Target, a CHRD domain-containing protein from an Acidobacteriota bacterium: MPSIFRPLAGCLLASCLCVSQAYPQDAAVYASRLSPLPVDATLQPTTTGVGAVEARLDGRTLRVSGTFQGLQGPATEARIHVGPPGMRGPALLELSVTKAPAGTVEGLFTVTDAQLEHLRRNRLYVQIHSTAAPEGNLRGWLMPPKERR

Starting minibinder: LKNRKYITKKLKKKMIKVFKEYGEIMKELVKEIKKFFEERGIEKDRNLTYNFMEPYIEKMYNELIKDVESPEEYDDMLDALVEYYNKFVDEVLA

Predicted structure:
Amino acid sequence: MPSIFRPLAGCLLASCLCVSQAYPQDAAVYASRLSPLPVDATLQPTTTGVGAVEARLDGRTLRVSGTFQGLQGPATEARIHVGPPGMRGPALLELSVTKAPAGTVEGLFTVTDAQLEHLRRNRLYVQIHSTAAPEGNLRGWLMPPKERR
Amino acid sequence: LKNRKYITKKLKKKMIKVFKEYGEIMKELVKEIKKFFEERGIEKDRNLTYNFMEPYIEKMYNELIKDVESPEEYDDMLDALVEYYNKFVDEVLA
Repeated sequence: MPSIFRPLAGCLLASCLCVSQAYPQDAAVYASRLSPLPVDATLQPTTTGVGAVEARLDGRTLRVSGTFQGLQGPATEARIHVGPPGMRGPALLELSVTKAPAGTVEGLFTVTDAQLEHLRRNRLYVQIHSTAAPEGNLRGWLMPPKERR
Repeated sequence: LKNRKYITKKLKKKMIKVFKEYGEIMKELVKEIKKFFEERGIEKDRNLTYNFMEPYIEKMYNELIKDVESPEEYDDMLDALVEYYNKFVDEVLA
């Protein structure tokens, strides 16, 4: 069987190197860099690291995946919170996280209409906690693809 | 600001007052954040910039929320507030 599942004529798969051949699905992609939470202007030794996260929405299914590295202690928890960029808010969904200074974050959810509205309004952020920064280590707001840096 | 159809005259007057009140504070904050990145040789970072601004954003939010009268007005207020401070975020990153 040369192709197990090819609902579209080979344009999508046969030209996998061409961007124009990646026909858009109804899935929306939201992404963020994960950036440190500053303690103050002079303290940063315990709140280090970097990461990246992607949330792919297909219908009501939200798949979250990402990586992180450079924490000063093992990650302990990861969550999605409700808040527009620059604002904190309540926890909404729990993510799985590698309990180490580097690893992955993951989640698979069936989302409600209210949760979808939060995502579409750019009102969701991911936060990773660690033993070195128990109040929060890395944070980033899930945003659609940007033309700006 | 624009195309915010649920913002009442009362809230709009309050927003103008609050944004004027915080204008110089936000301009000084832009300078401080740019200096932070420059002094440490760190690549400019949008999320870190938001994290630095968060205490001031919270203060503006707390002043504006007092005059919000409906859920639709809340959503419009929140979008307008984000639009306001994003100008300063963009200035940091420029």

Every structure and binding outcome here is a computational prediction, not a measurement.

Round 1 is F36L/N47S. Binder Phe36 has no steady contact, while Asn47 on helix 2 hydrogen-bonds to target Ser32 and the Arg33 backbone and rests against Gly140. With these edits, the binder is predicted to hold the target about as firmly. Ser47 keeps both bonds, which may make the lost Gly140 contact affordable, and Leu36 grazes target Leu43. The starting design remains the current lead.

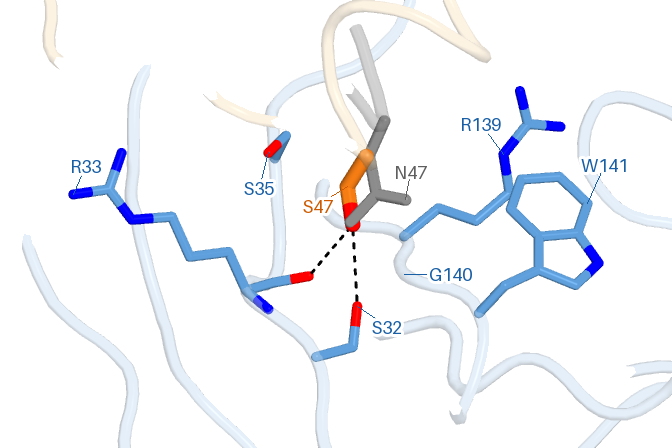
N47S near target Ser32, Arg33 and Gly140, with the old side chain gray, the new one orange and target residues blue. Dashes in these pictures mark polar contacts in a single prediction; some don't hold up in repeat predictions, and the text doesn't count them.

Round 2 tries E43D/D90Q. The binder's loop residue Glu43 brushes target Arg33, and Asp90 on helix 3 has no regular partner. Predicted binding moves neither up nor down appreciably. Neither replacement engages the target steadily, so both positions look peripheral.

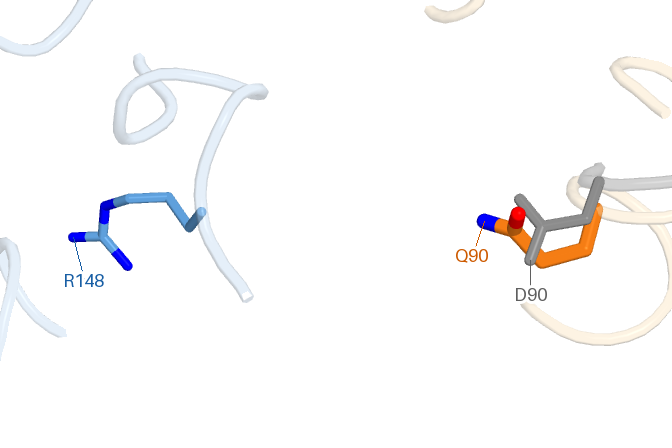
D90Q with target Arg148.

Round 3 makes E32K/E58L, replacing glutamates on binder helices 1 and 2 that lack stable target contacts. By the prediction, the binder may well bind more avidly, and this becomes the current lead. Neither new residue makes a steady contact, but the pose shifts and binder Glu54 gains a hydrogen bond to the target's Arg88 backbone. The benefit may be indirect, and neither edit can be singled out.

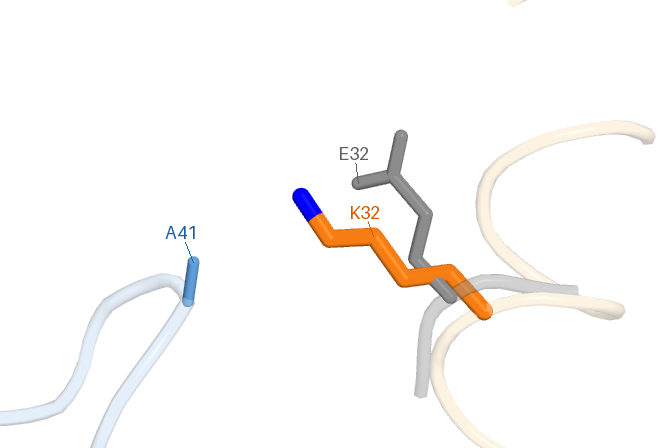
E32K with target Ala41.

Round 4 is D45E/N47R. Binder Asp45, in the loop before helix 2, pairs with target Arg33 and hydrogen-bonds to Ser35, while Asn47 holds the same strand at Ser32 and Arg33. With both edits in place, the modelled binder appears to underperform the current lead badly. No reliable pose emerges, so I can only suggest that longer side chains fit poorly against this strand.

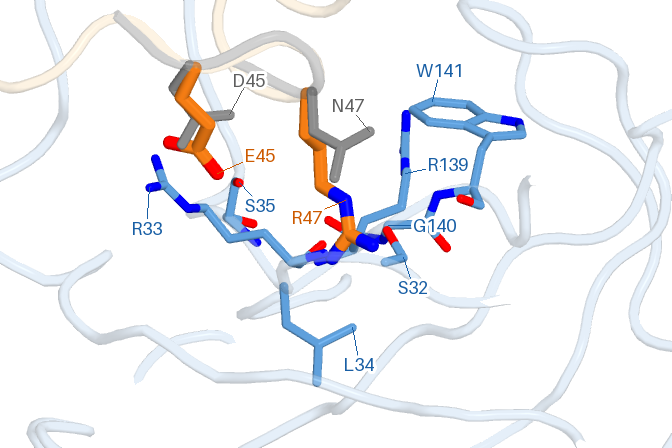
D45E/N47R laid onto the earlier design's pose, beside target Ser32, Arg33 and Ser35.

Round 5 brings L48S/E54Q on helix 2. Binder Leu48 skims target Ser35, Pro36 and Val39, while Glu54 forms salt bridges with target Arg88 and Arg139 and bonds to the Arg88 backbone. The binder is predicted to hold the target far less firmly. Ser48 grazes Ser35, and Gln54 still reaches both arginines but without salt bridges. Lost charge is a plausible cause, though L48S may contribute.

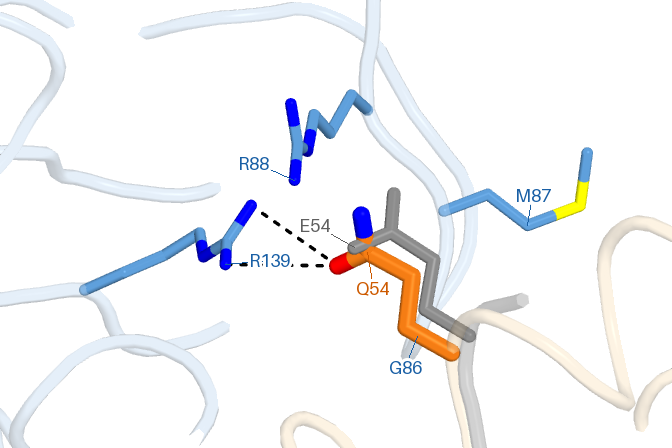
E54Q beside target Arg88 and Arg139.

Round 6 tests V82M/Y85E on helix 3. Binder Val82 sits against target Pro84, and Tyr85 lies on target Pro85 and bonds to its backbone. Computed binding moves sharply downward from the current lead. Met82 covers both prolines, but Glu85 hardly reaches Pro85 and Gly86. A carboxylate is probably a poor substitute for a ring on this nonpolar surface, although the methionine could also be responsible.

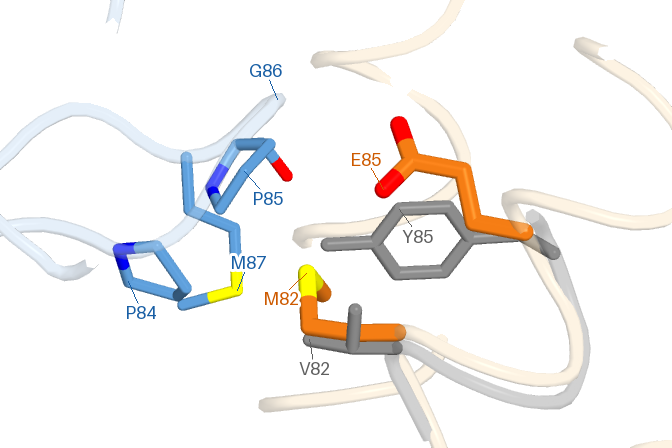
V82M/Y85E beside target Pro84, Pro85 and Gly86.

Round 7 is K32M/Y85H, changing the same binder tyrosine along with Lys32, which has no steady partner. The modelled binder may well bind much as before, so the current lead stays. Met32 finds no partner either, and His85 settles against target Gly86. The tyrosine's hydrogen bond thus seems dispensable, perhaps provided a ring still covers this loop.

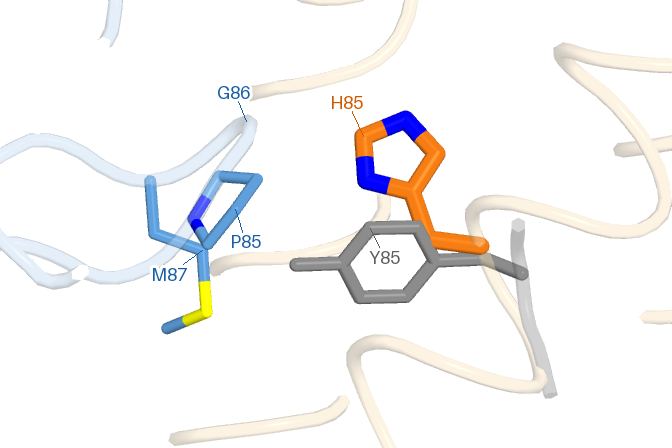
Y85H beside target Pro85, Gly86 and Met87.

Round 8 introduces F37Y/N62K on helices 1 and 2, where neither old residue consistently touches the target. With these in place, the binder is predicted to outbind the current lead and replaces it. The new side chains also lack steady contacts, though binder Leu29 now meets target Leu43 and binder Glu54 meets target Met87. The contacts don't reveal how the edits produce this gain.

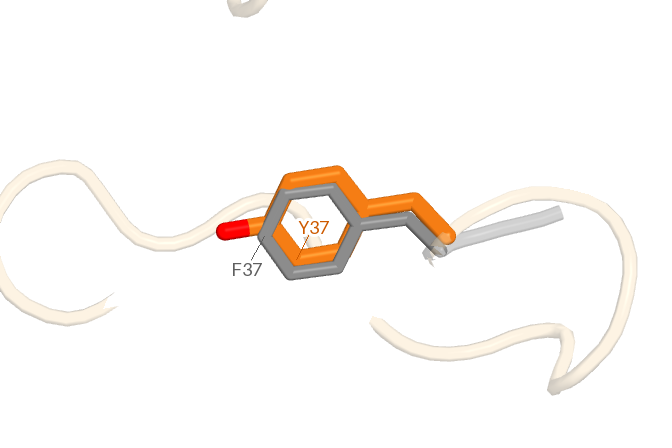
F37Y, with no target residue near enough to draw.

Round 9 is L58W/D75Q. In the current lead, binder Leu58 rests on target Met87 and Arg88, and Asp75 on helix 3 forms salt bridges with target Arg121 and Arg123. The edited binder is expected to hold the target less firmly. Trp58 keeps the same partners, while Gln75 has only a hydrogen bond to Arg123. I suspect the lost charge pairing, though tryptophan's bulk could matter too.

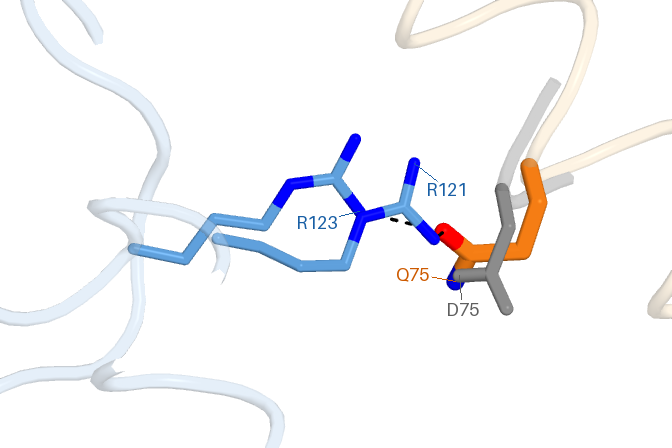
D75Q beside target Arg121 and Arg123.

Round 10 tries D45A/D79E. Binder Asp45 hydrogen-bonds to target Ser35, and Asp79 on helix 3 pairs with target Arg121 and Arg123. Predicted binding drops steeply. Ala45 loses the hydrogen bond, Glu79 bridges only to Arg121, and helix 1 loses contacts with target Leu43 and Gln44. Side-chain length may matter alongside charge at position 79, but the edits' effects can't be separated.

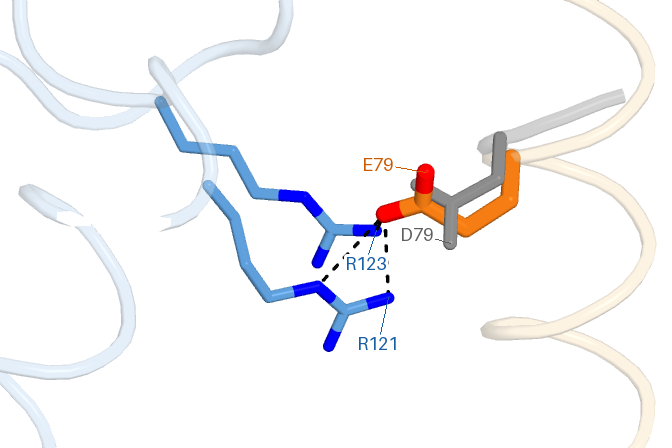
D79E beside target Arg121 and Arg123.

Round 11 makes F36N/D79Q. Binder Phe36 now lies against target Gln44 and Pro45, and Asp79 holds the same arginine pair. On this prediction, the binder may well bind far less avidly. It adopts a different pose, with Asn36 disengaged and Gln79 over at target Leu37, Pro38 and Val39. Removing an aromatic contact and a charged anchor together probably undermines the original arrangement.

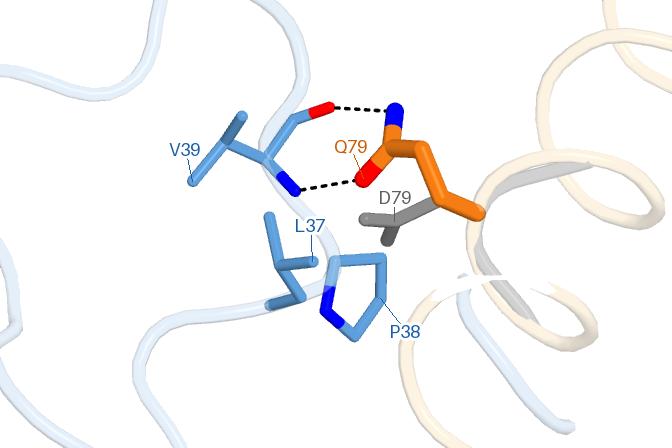
D79Q near target Leu37, Pro38 and Val39, with the old binder laid onto the new pose.

Round 12 is F52Y/L78I. Binder Phe52 on helix 2 covers target Leu43 and Pro45, while Leu78 on helix 3 nestles among target Pro84, Met87 and Arg123. The modelled variant appears to underperform the current lead. Tyr52 moves to target Val39, Ile78 loses Met87, and helix 1 lets go of Leu43 and Pro45. These hydrophobic patches seem sensitive to an added hydroxyl, altered branching, or both.

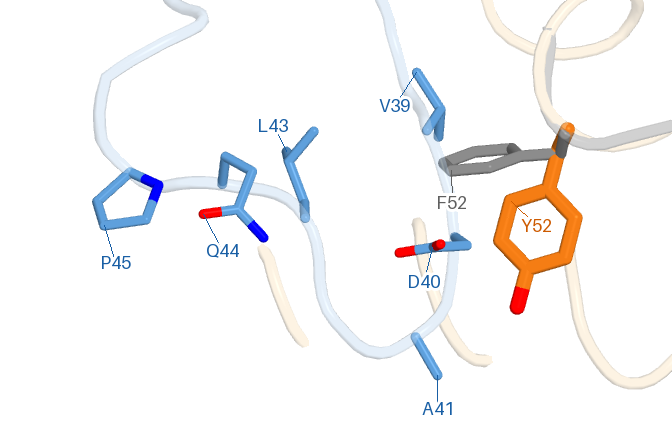
F52Y among target Val39, Leu43 and Pro45.

Round 13 brings K44M/E54M. The binder's loop residue Lys44 has no steady contact, while Glu54 leans on target Met87 and pairs with Arg88 and Arg139. The binder is predicted to hold the target less firmly. Met44 grazes target Arg33, and Met54 spreads over target Gly86, Met87, Arg88 and Trp141. The extra packing apparently fails to repay the lost salt bridges.

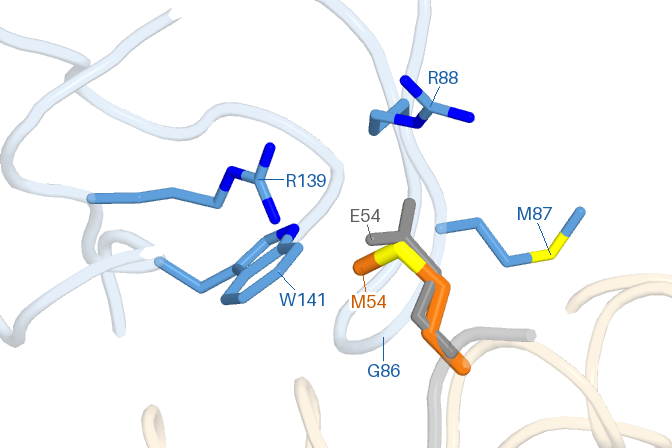
E54M near target Arg88, Arg139 and Trp141.

Round 14 tests N51D/D79N. Binder Asn51 on helix 2 touches target Leu37 and hydrogen-bonds to Arg139 and the Pro36 backbone, while Asp79 bridges target Arg121 and Arg123. Computed binding moves far downward, and no trustworthy pose remains. Chemistry suggests two causes: aspartate cannot donate a hydrogen bond to the proline's carbonyl, and asparagine cannot form salt bridges.

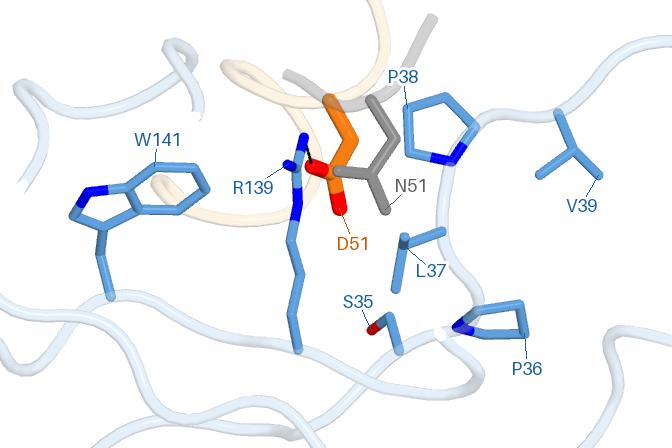
N51D with target Pro36, Leu37 and Arg139.

Round 15 is Y50N/E54S. Binder Tyr50 on helix 2 lies across target Pro85, Gly86 and Trp141, one turn from Glu54 and its salt bridges. The modelled binder may well bind less avidly. Asn50 keeps the same neighbours with a smaller surface, and Ser54 bonds only to the Gly86 backbone. Thinner packing and lost charge could each contribute.

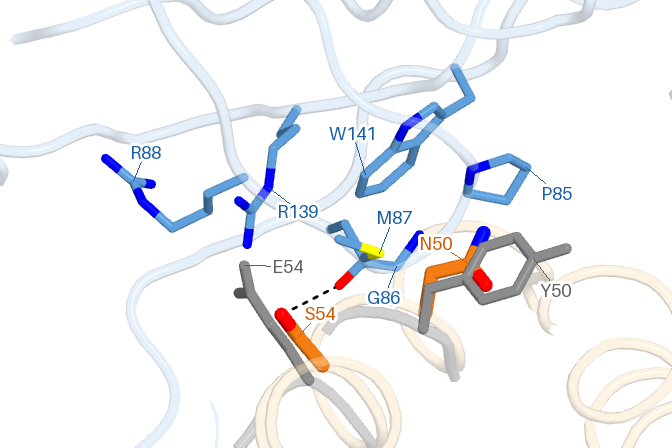
Y50N/E54S near target Gly86, Arg88 and Trp141.

Round 16 tries F52K/E54Q, changing the binder's ring on target Leu43 and Pro45 and its acid at target Arg88 and Arg139. With these in place, the binder is predicted to fall far short of the current lead. The pose shifts, Lys52 has no steady partner, and Gln54 ends up against target Pro38. Losing hydrophobic and charged anchors together is the likely reason.

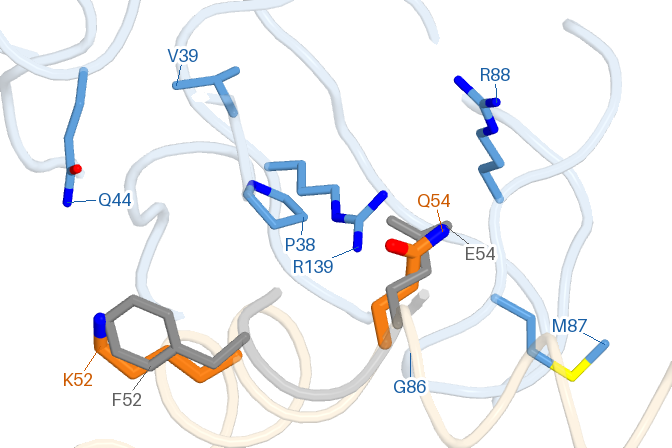
F52K/E54Q with target Pro38, Arg88 and Arg139.

Round 17 makes R46F/L81I. Binder Arg46 on helix 2 has no stable contact, and Leu81 on helix 3 just brushes target Met87. The binder is predicted to hold the target far less firmly. Phe46 gains target Pro85 and Met143, and Ile81 settles on Met87, but helix 1 loses target Leu43 and Pro45. That trade may be unfavorable, though it doesn't readily explain so large a drop.

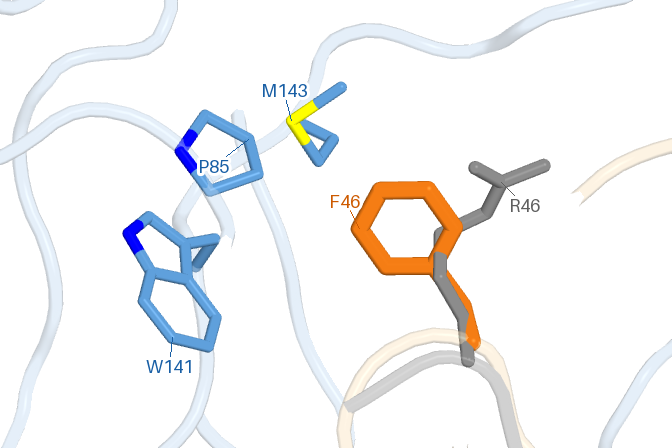
R46F near target Pro85, Trp141 and Met143, with the old binder laid onto the new pose.

The best design overall comes from round 8, carries E32K/F37Y/E58L/N62K, and is predicted to bind far better than the start: LKNRKYITKKLKKKMIKVFKEYGEIMKELVKKIKKFYEERGIEKDRNLTYNFMEPYILKMYKELIKDVESPEEYDDMLDALVEYYNKFVDEVLA

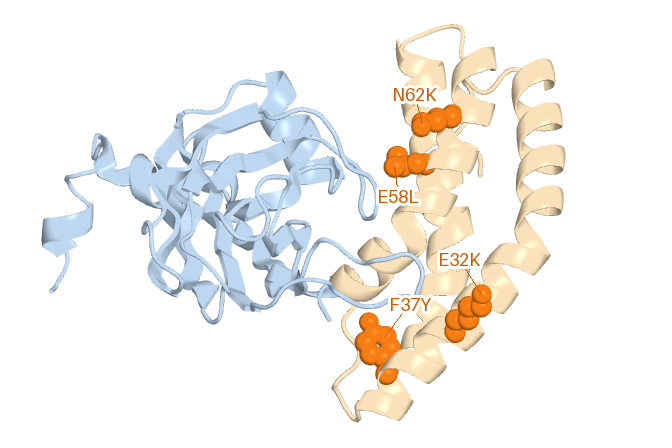
The final complex, with the target pale blue, the binder pale orange and side chains that differ from the start as orange spheres.

For this target, the predictions favor acids facing its arginines: binder Glu54 at Arg88 and Arg139, and binder Asp75 and Asp79 at Arg121 and Arg123. Along target Ser32 to Pro36, they favor short hydrogen-bonding side chains, namely binder Asp45, Asn51 and either Asn or Ser at 47.

The target's loops call for hydrophobic cover. Binder Tyr50, Ile57, Leu58, Tyr61, Leu78, Val82 and a ring at 85 surround target Pro84 to Met87, while binder Leu29, Lys32, Phe36 and Phe52 meet target Leu43 to Pro45.

Because the edits come in pairs, these assignments are inferences. Still, the predictions argue against neutralizing those acids, lengthening the short polar residues, putting charges in place of the rings, or gaining contacts at helix 1's expense. They favor keeping that core and varying the positions around it, since both gains come from residues with no steady target contact when edited.